Side-chain substitutions in a nanobody against a DUF4783 protein

A surface that mixes aromatic rings with amides and charged groups poses a chemical problem: a binder must cover the rings without stranding the polar atoms that it strips of water. The DUF4783 domain-containing protein from an Acidobacteriota bacterium presented such a site, spread over strand, loop and helix. All structures and binding effects described here were predicted from modelled interfaces rather than measured.

Target sequence: MKLWTRVAFVMMLSVPLVASAQFRDLDAAMSNLERGFGSGDVDAIVAGISADDQVQLQFPSLTDKSGFFGRDQAAYFFDGLFNKVKPAGFERVKVQKVSSEGQYHITAKWTISTGDVTLHIVLRQKDGKWSVASVRSAD

Starting nanobody: QVQLQESGGGLVQAGGSLRLSCAASGSIVSTYLMGWYRQAPGKQRELVAVILDDETRYADSVKGRFTISRDNAKNTVYLQMDSLRPEDTAVYYCNANNIRRKGLDYWGQGTQVTVSS

Predicted structure:
């Protein structure tokens, strides 16, 4: 008789997995940004990019290759950029939730070989996971 | 609308060479992010090489063996594949990404490359 197994199975699905995954996914996304931009860890940034969507990358003072990239193309974009600018630090300045769009907007100070650059990063939620939708450097 | 047609695939012995071509239906090769991808049976599609302007990038597994190039007058991108290995066996796809607009990727139909031991 398997009635008890079915009840336990339902309780496992309905409570702990959804709440834990949501918060851990956002914390993981923030940690990946800090490691990625702070030390030039391209794999950390790419881990935050959806395989099924494009990321918008705009660094007008640092490269003329701004645009929309798939995850694998973004990896090669950041390989080139980080070799040029030599990332050395990342510090969150402001984190703003935009609930109507399922987004977090992050303003950060990015330390590179030529000084400090302001980054504006948008995280977007899709199917319970947070991913990087765009990164823009301030002019 | 962009159409991409790959050619040059085939059967080759390990250590051999092949040159793939990707002909584009429009004057896009000089301005789009052009690339080669491959997909082996049971595996996910992976990036092999990209070219934008005169800057190129390669997957580590092919670096030093493969060369991406373009001919803007012929609207064609090439992949020269040297020192081929059995693990290079895959369908090779050409991709064109208009990076200025989201979602404007174009894919070819693919060309089979088979490397025998």
């Amino acid at each position: 008789m398997k009635l008890w197994t079915r009840v336990a199975f339902v309780m496992m699905l309905s409570v702990p997995l959804v709440a834990s995954a949501q918060f851990r996914d956002l914390d993981a996304a923030m940690s990946n940004l800090e490691r990625g931009f702070g030390s030039g860890d391209v794999d950390a940034i790419v881990a935050g990019i959806s395989a099924d969507d494009q990321v918008q990358l705009q660094f007008p003072s640092l490269t003329d290759k701004s645009g929309f990239f798939g995850r694998d193309q973004a990896a090669y974009f950041f390989d080139g950029l980080f070799n040029k600018v030599k990332p050395a630090g990342f510090e969150r300045v402001k984190v703003q939730k935009v609930s109507s769009e399922g987004q977090y907007h992050i303003t950060a100070k990015w330390t590179i070989s030529t000084g400090d650059v302001t980054l504006h990063i948008v995280l977007r939620q899709k199917d319970g996971k947070w991913s990087v939708a765009s990164v823009r450097s301030a002019d | 609308q962009v159409q991409l047609q790959e050619s040059g695939g085939g059967l080759v012995q390990a250590g051999g060479s092949l040159r793939l071509s990707c002909a584009a239906s429009g004057s896009i090769v000089s301005t789009y992010l052009m690339g080669w991808y491959r997909q082996a049976p049971g595996k996910q599609r992976e990036l092999v090489a990209v070219i934008l302007d005169d800057e190129t990038r390669y997957a580590d597994s092919v670096k030093g063996r493969f060369t991406i190039s373009r001919d803007n007058a012929k609207n064609t991108v090439y992949l020269q594949m040297d020192s081929l290995r059995p693990e290079d066996t895959a369908v090779y796809y050409c991709n064109a990404n208009n990076i200025r607009r989201k979602g404007l990727d174009y894919w070819g139909q693919g060309t089979q490359v088979t490397v025998s031991s």

Residues are numbered sequentially along each chain, not by an antibody convention. The nanobody's binding loops are CDR1, CDR2 and CDR3. Each variant was made from, and compared with, the best design so far, called the reference.

(1) Ile99Gln, Arg101Ser and Lys102His were evaluated together in CDR3. This binder was predicted to bind far more weakly than the reference, the starting design. Binder Ile99 had packed against target Lys65 and Phe69 and paired backbones with Phe68, while binder Lys102 had formed a salt bridge with target Asp53. The variant could not be placed reliably, so its contacts were unknown and no single substitution could be blamed.

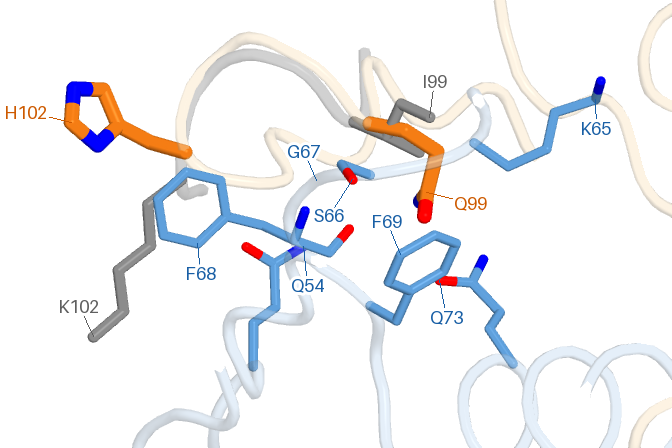
Ile99Gln and Lys102His laid onto the earlier design's pose near target Lys65, Phe68 and Phe69, with old side chains in gray, new ones in orange and target residues in blue. These views use one predicted model apiece and draw its polar contacts as dashes; the discussion ignores those that don't recur across predictions.

(2) Once Arg57Leu, Tyr58Thr and Arg101His were made, the binder was expected to grip about as tightly as the reference, which was retained. In CDR2, Arg57 had rested on Tyr76 of the target helix, and leucine extended this packing to Ala75 and Asp79. Binder position 58 made no lasting contact, and position 101 only grazed the target. Broader packing thus brought no net gain in this combination.

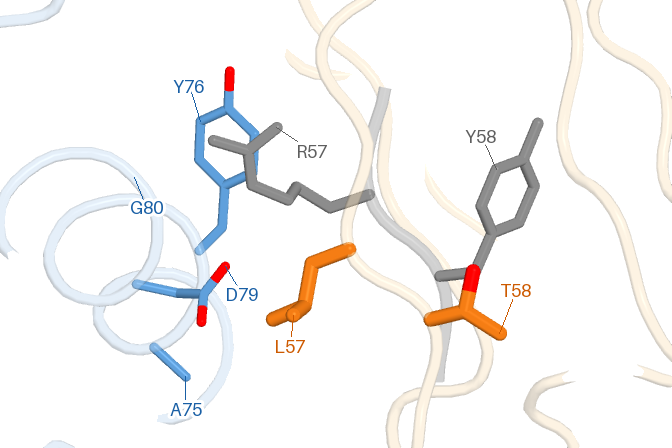
Arg57Leu and Tyr58Thr beside target Ala75, Tyr76 and Asp79.

(3) The Arg100Gln, Lys102Arg, Asp105Gln variant seemed, in the model, to bind more strongly, and it became the reference. Within CDR3, Gln100 gained a hydrogen bond to the backbone of target Ser66, while position 105 lost its bond to target Gln54. Binder Arg102 still lay against target Phe68 but bonded to the Gln54 backbone, giving up lysine's salt bridge to target Asp53 and its unfavorable closeness to target Arg124. Arginine's flat guanidinium group suits both rings and carbonyls, although its share of the gain was not isolated.

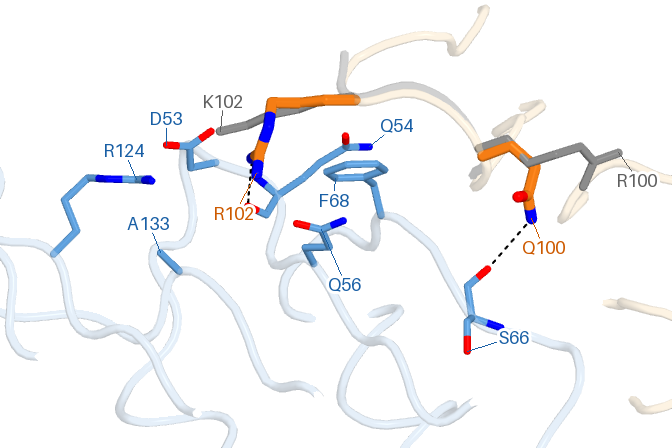
Lys102Arg and Arg100Gln near target Asp53, Gln54, Ser66, Phe68 and Arg124.

(4) When Arg57Thr, Arg101Met and Arg102Pro were introduced, predicted binding declined sharply. Binder Thr57 still touched target Tyr76 but lacked the salt bridge that Arg57 made to Asp79 in this reference. Binder Pro102 stayed against target Phe68 but had no donor for the Gln54 backbone, and Met101 remained peripheral. Either lost polar contact may have mattered, as may proline's constraint on the loop.

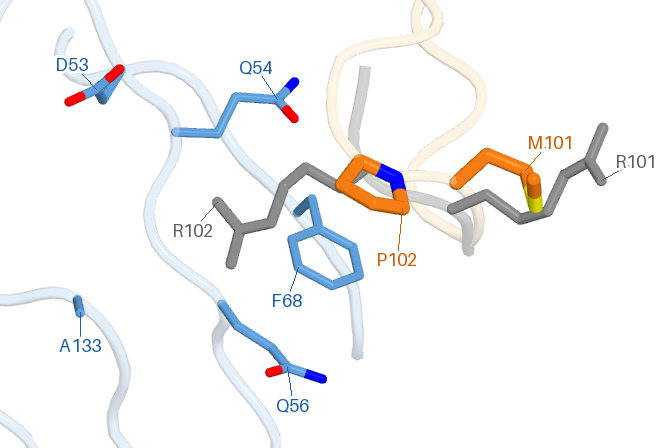
Arg102Pro and Arg101Met near target Gln54 and Phe68.

(5) Arg57Tyr was evaluated alone. This binder was predicted to bind more strongly and became the reference. Tyrosine gave up the salt bridge to target Asp79 and instead packed across Ala75, Tyr76 and Asp79. Leucine had reached the same residues without a net gain, so the benefit may have come from laying a broad, rigid ring against the helix.

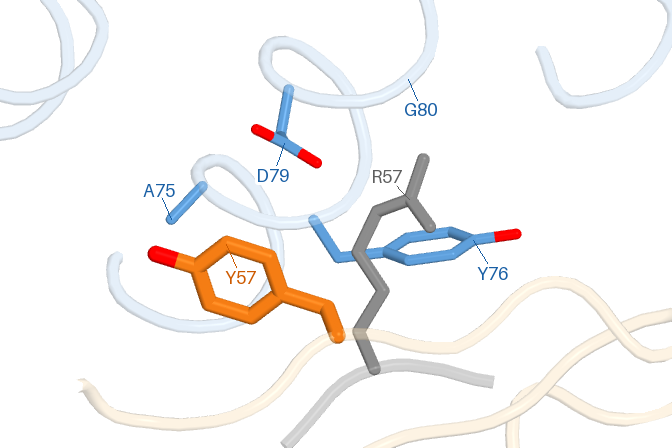
Arg57Tyr against target Ala75, Tyr76 and Asp79.

(6) With Glu55Asp, Tyr57Phe and Gly103Arg in place, the expected grip was looser than that of the reference. In CDR2, Glu55 had formed a salt bridge with target Lys65 and a hydrogen bond with Tyr76, but the shorter aspartate only brushed them here. Binder Phe57 preserved the helix packing. Binder Arg103 kept its backbone bond to target Gln54 and added a salt bridge to target Asp53, which evidently did not offset whatever was lost.

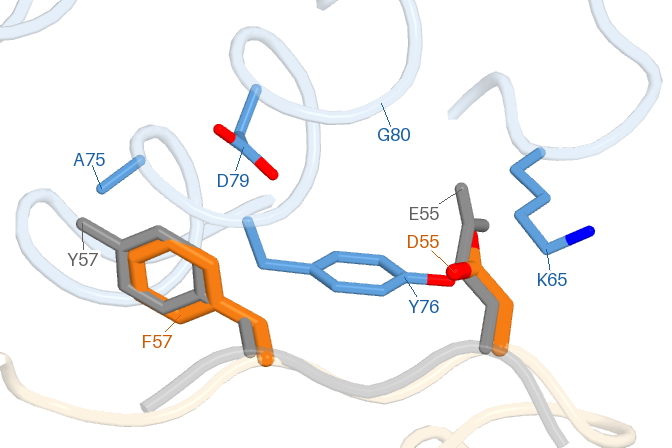
Tyr57Phe and Glu55Asp near target Lys65, Ala75, Tyr76 and Asp79.

(7) The Val29Gly, Glu55Asp, Arg101Lys variant appeared by computation to bind more strongly, and it became the reference. This time binder Asp55 packed against target Lys65 and Tyr76 and kept the hydrogen bond to Tyr76. Binder Leu52 gained contact with Tyr76, and binder Asn97 bonded to target Gln54. Binder Asp53 moved away from the like-charged target Asp64, and both it and position 55 lost their salt bridges to Lys65. Position 29 in CDR1 made no steady contact and position 101 very little, so the gain may have reflected a resettling of the loops that no one substitution could claim.

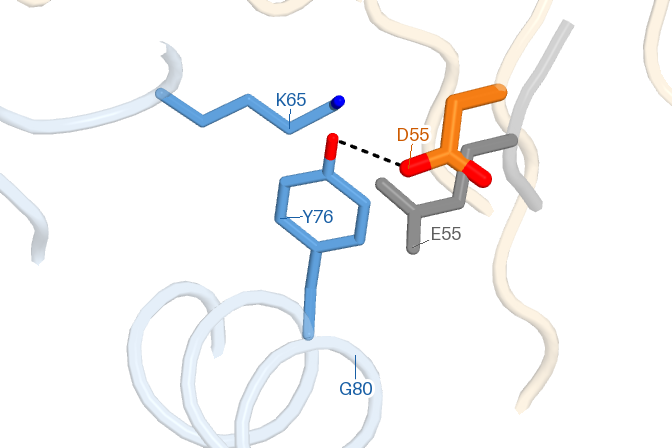
Glu55Asp beside target Lys65 and Tyr76.

(8) When Leu52His, Tyr57Phe and Arg102Pro were introduced, modelled binding fell steeply. Binder His52 bonded to target Lys65 but lost leucine's contact with Tyr76, and binder Asp55 lost its bond to that tyrosine. Phe57 packed as before, while Pro102 again lacked the bond to the target Gln54 backbone. Regained links from binder Asp53 to target Lys65 and from binder Gln100 to target Ser66 apparently could not compensate.

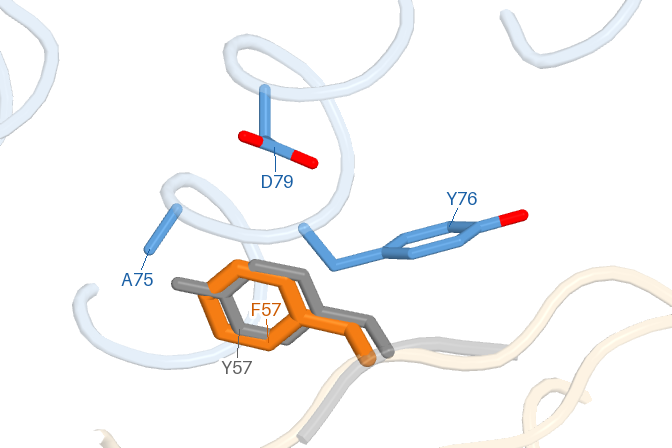
Tyr57Phe against target Ala75, Tyr76 and Asp79.

(9) Arg102Val was evaluated alone, and this binder was predicted to bind more weakly than the reference. Valine packed against target Gln54 and Phe68, but its short hydrocarbon side chain could not donate a hydrogen bond to the Gln54 backbone. The result suggested that arginine's reach and polar tip contributed something that packing could not replace.

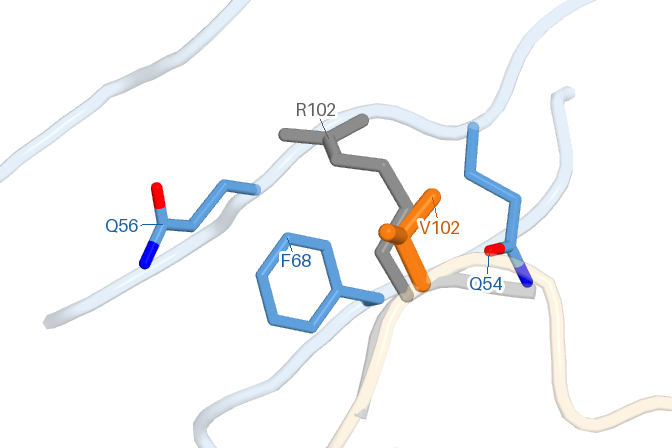
Arg102Val beside target Gln54 and Phe68.

(10) Once Asp55Gly, Tyr57Arg and Arg102Lys were made, the binder was expected to hold far more loosely. Binder Gly55 lost contact with target Lys65 and Tyr76, and Arg57 traded broad helix packing for the Asp79 salt bridge. Binder Lys102 left the target Gln54 backbone for target Asp53, close to the positive Arg124. Binder Ile99 picked up target Gly67, but overall the added salt bridges seemed a poor exchange.

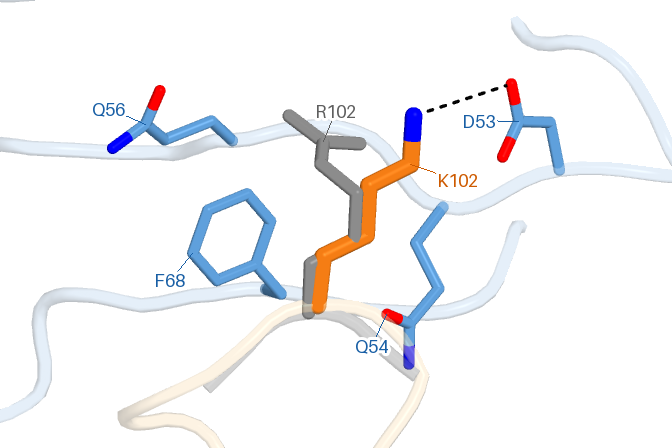
Arg102Lys near target Asp53, Gln54 and Phe68.

(11) The Leu52Phe, Arg102Lys, Gly103Leu variant seemed, as modelled, to bind less strongly than the reference. Binder Phe52 retained contact with target Lys65 and Tyr76, and Leu103 added packing on target Gln54 while keeping its backbone bond. However, Lys102 again abandoned the Gln54 backbone for target Asp53, near Arg124, and binder Asn97 lost its bond to Gln54. Poorer hydrogen bonding around this glutamine was a plausible cause.

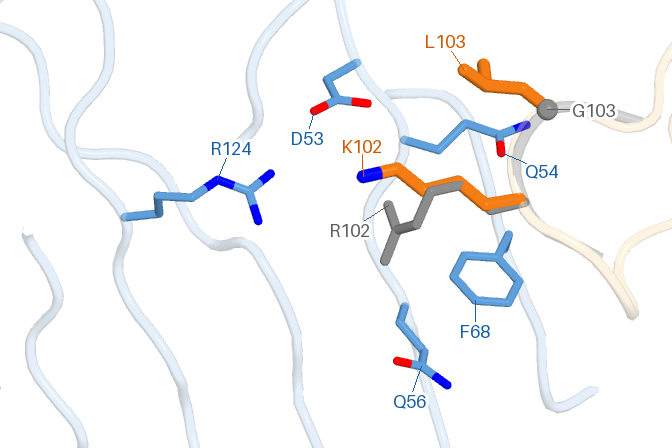
Arg102Lys and Gly103Leu near target Asp53, Gln54, Phe68 and Arg124.

(12) When Tyr57Arg was introduced alone, predicted binding declined. Arginine restored the salt bridge to target Asp79 and still touched Tyr76, but it no longer covered Ala75, and binder Asp55 lost its hydrogen bond to Tyr76. This reversal of variant 5 confirmed the model's preference for tyrosine and hinted that the ring also helped to position its neighbor.

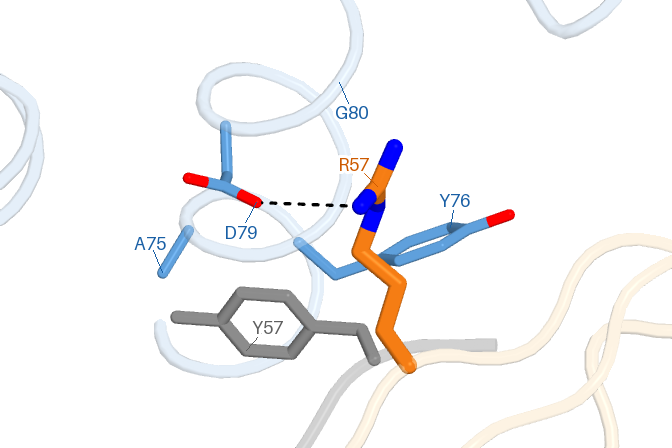
Tyr57Arg against target Ala75, Tyr76 and Asp79.

(13) Asp55Ile was evaluated alone. This binder was computed to bind more weakly than the reference. Isoleucine packed against target Tyr76 but could not hydrogen-bond to it, and it lost contact with Lys65. Although binder Asp53 regained its salt bridge to that lysine, a polar acceptor appeared to suit position 55 better than a hydrocarbon.

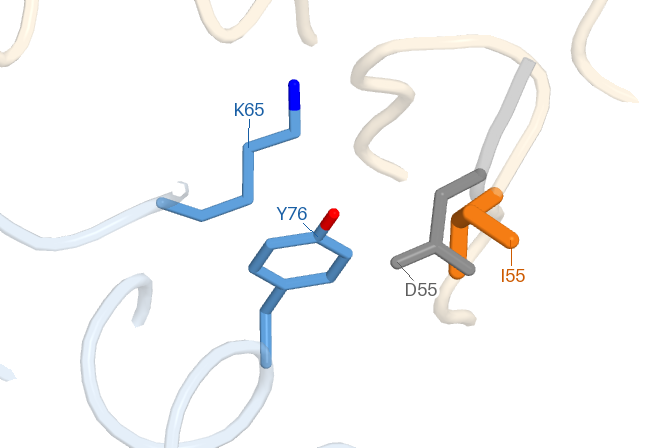
Asp55Ile beside target Lys65 and Tyr76.

(14) With Asn95Ser, Ile99Glu and Arg102Met in CDR3, the expected grip was much looser. Previously, binder Asn95 had bonded to target Gln73, Ile99 had packed on target Phe69, and Arg102 had bonded to the target Gln54 backbone. No dependable binding arrangement emerged for the variant. Burying a carboxylate beside Phe69 would be costly, but that explanation could not be separated from the other changes.

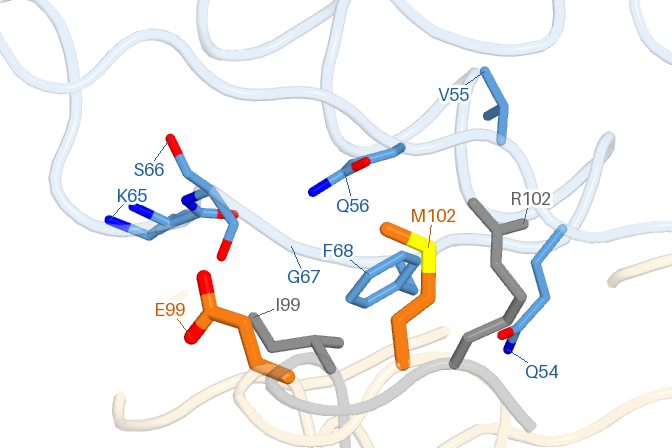
Arg102Met and Ile99Glu laid onto the earlier design's pose near target Gln54, Lys65 and Phe68.

(15) The Val50Met, Lys101Tyr, Arg102Thr variant appeared in the prediction to bind far less strongly. Binder Thr102 stayed on target Phe68 and bonded to Gln54, though no longer to its backbone, while Tyr101 hardly engaged. In CDR2, Met50 added target Gln73 to valine's contact with Tyr76. Nearby, binder Asp53 regained target Lys65, but Asp55 lost both its Lys65 contact and its Tyr76 bond, and Tyr57 left target Ala75. The longer methionine may have displaced the loop.

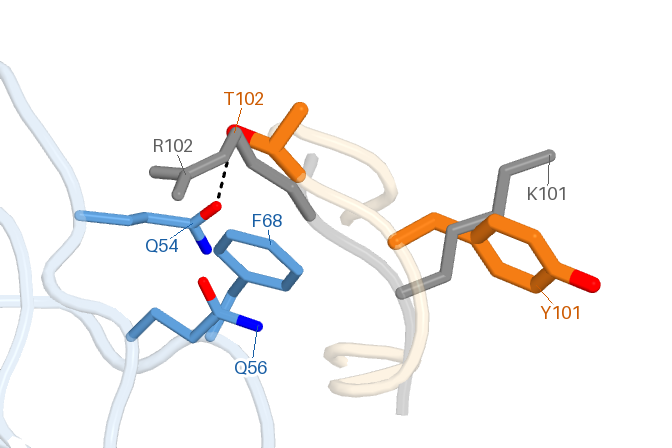
Arg102Thr and Lys101Tyr near target Gln54 and Phe68.

(16) When Leu33Tyr was introduced into CDR1, predicted binding dropped greatly. Leucine had nestled among target Phe69, Gln73 and Tyr76, whereas the tyrosine variant had no convincing modelled placement. Since nothing else was changed, the larger, hydroxyl-bearing ring was probably a poor fit for this enclosed position.

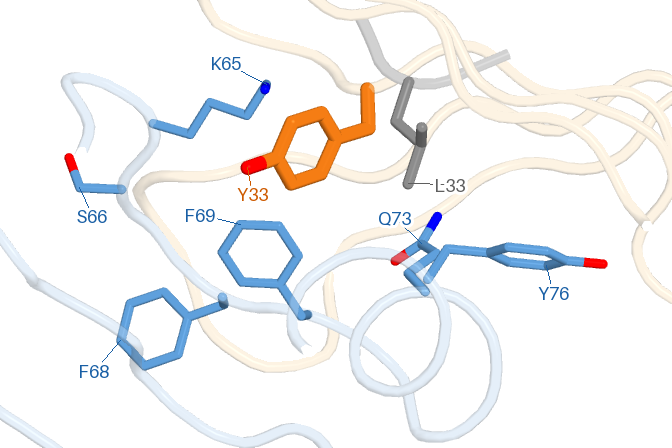
Leu33Tyr laid onto the earlier design's pose among target Phe69, Gln73 and Tyr76.

(17) Leu33Ile, Asp55Thr and Tyr57Thr were evaluated together. This binder was predicted to bind far more weakly than the reference. Binder Ile33 kept target Phe69 and Gln73 but lost Tyr76, as did Leu52. Thr55 made no lasting contact, and Thr57 reached only Tyr76. Binder Asn95 and Asn97 lost their bonds to target Gln73 and Gln54, respectively. Salt bridges from binder Asp53 to target Lys65 and from binder Arg102 to target Asp53 appeared, but seemingly could not make up for the thinner coverage of the helix.

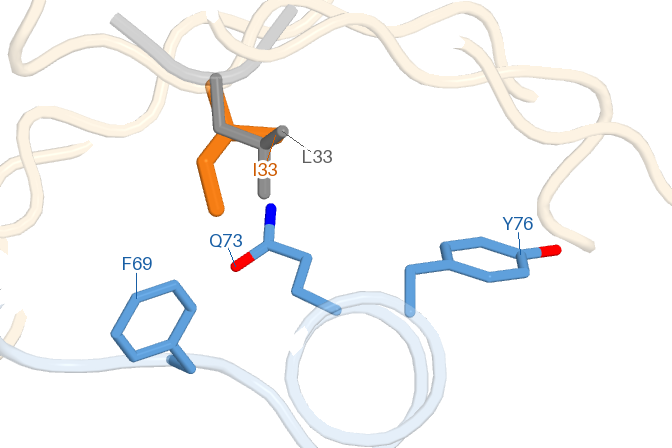
Leu33Ile among target Phe69, Gln73 and Tyr76.

The best design overall was variant 7, which carried Val29Gly, Glu55Asp, Arg57Tyr, Arg100Gln, Arg101Lys, Lys102Arg and Asp105Gln. It was predicted to bind far more strongly than the starting nanobody, with a confidently modelled interface.

Final sequence: QVQLQESGGGLVQAGGSLRLSCAASGSIGSTYLMGWYRQAPGKQRELVAVILDDDTYYADSVKGRFTISRDNAKNTVYLQMDSLRPEDTAVYYCNANNIQKRGLQYWGQGTQVTVSS

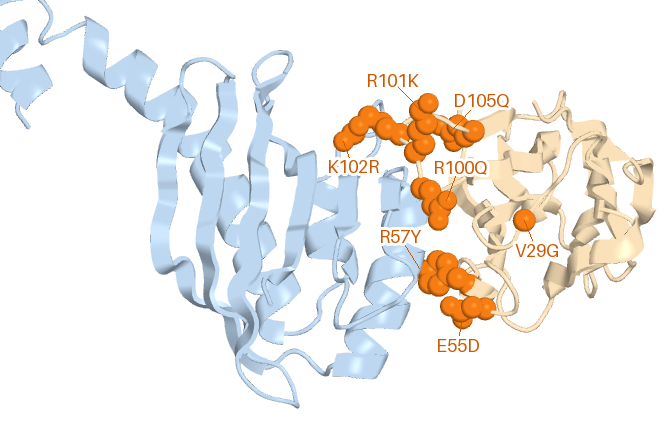
The whole final complex, with the target in pale blue, the binder in pale orange and side chains that differ from the start as orange spheres.

Against this target, the predictions favored close coverage of the helix around Tyr76. Single substitutions supported leucine over tyrosine at binder position 33, tyrosine over arginine at 57, and aspartate over isoleucine at 55. Binder Val50 and Leu52 completed the nonpolar packing on Tyr76. Binder Tyr37 and Asn95 hydrogen-bonded to target Gln73, and framework Leu47 met target Asp72, although their individual contributions were not tested.

Along the target strand, the favored design paired the backbone of binder Ile99 with Phe68 and laid its nonpolar side chain on Phe69. Binder Asn97 bonded to target Gln54, Gln73 and the Phe68 backbone, and the Gly103 backbone also held Gln54. Binder position 102 was best served by arginine, which could both lie on Phe68 and reach the Gln54 backbone. The predictions argued against a bulky ring at 33, short side chains at 102 and, less certainly, polar ones at 99. They also discouraged trading packing or hydrogen bonds for salt bridges to target Asp53, Lys65 or Asp79.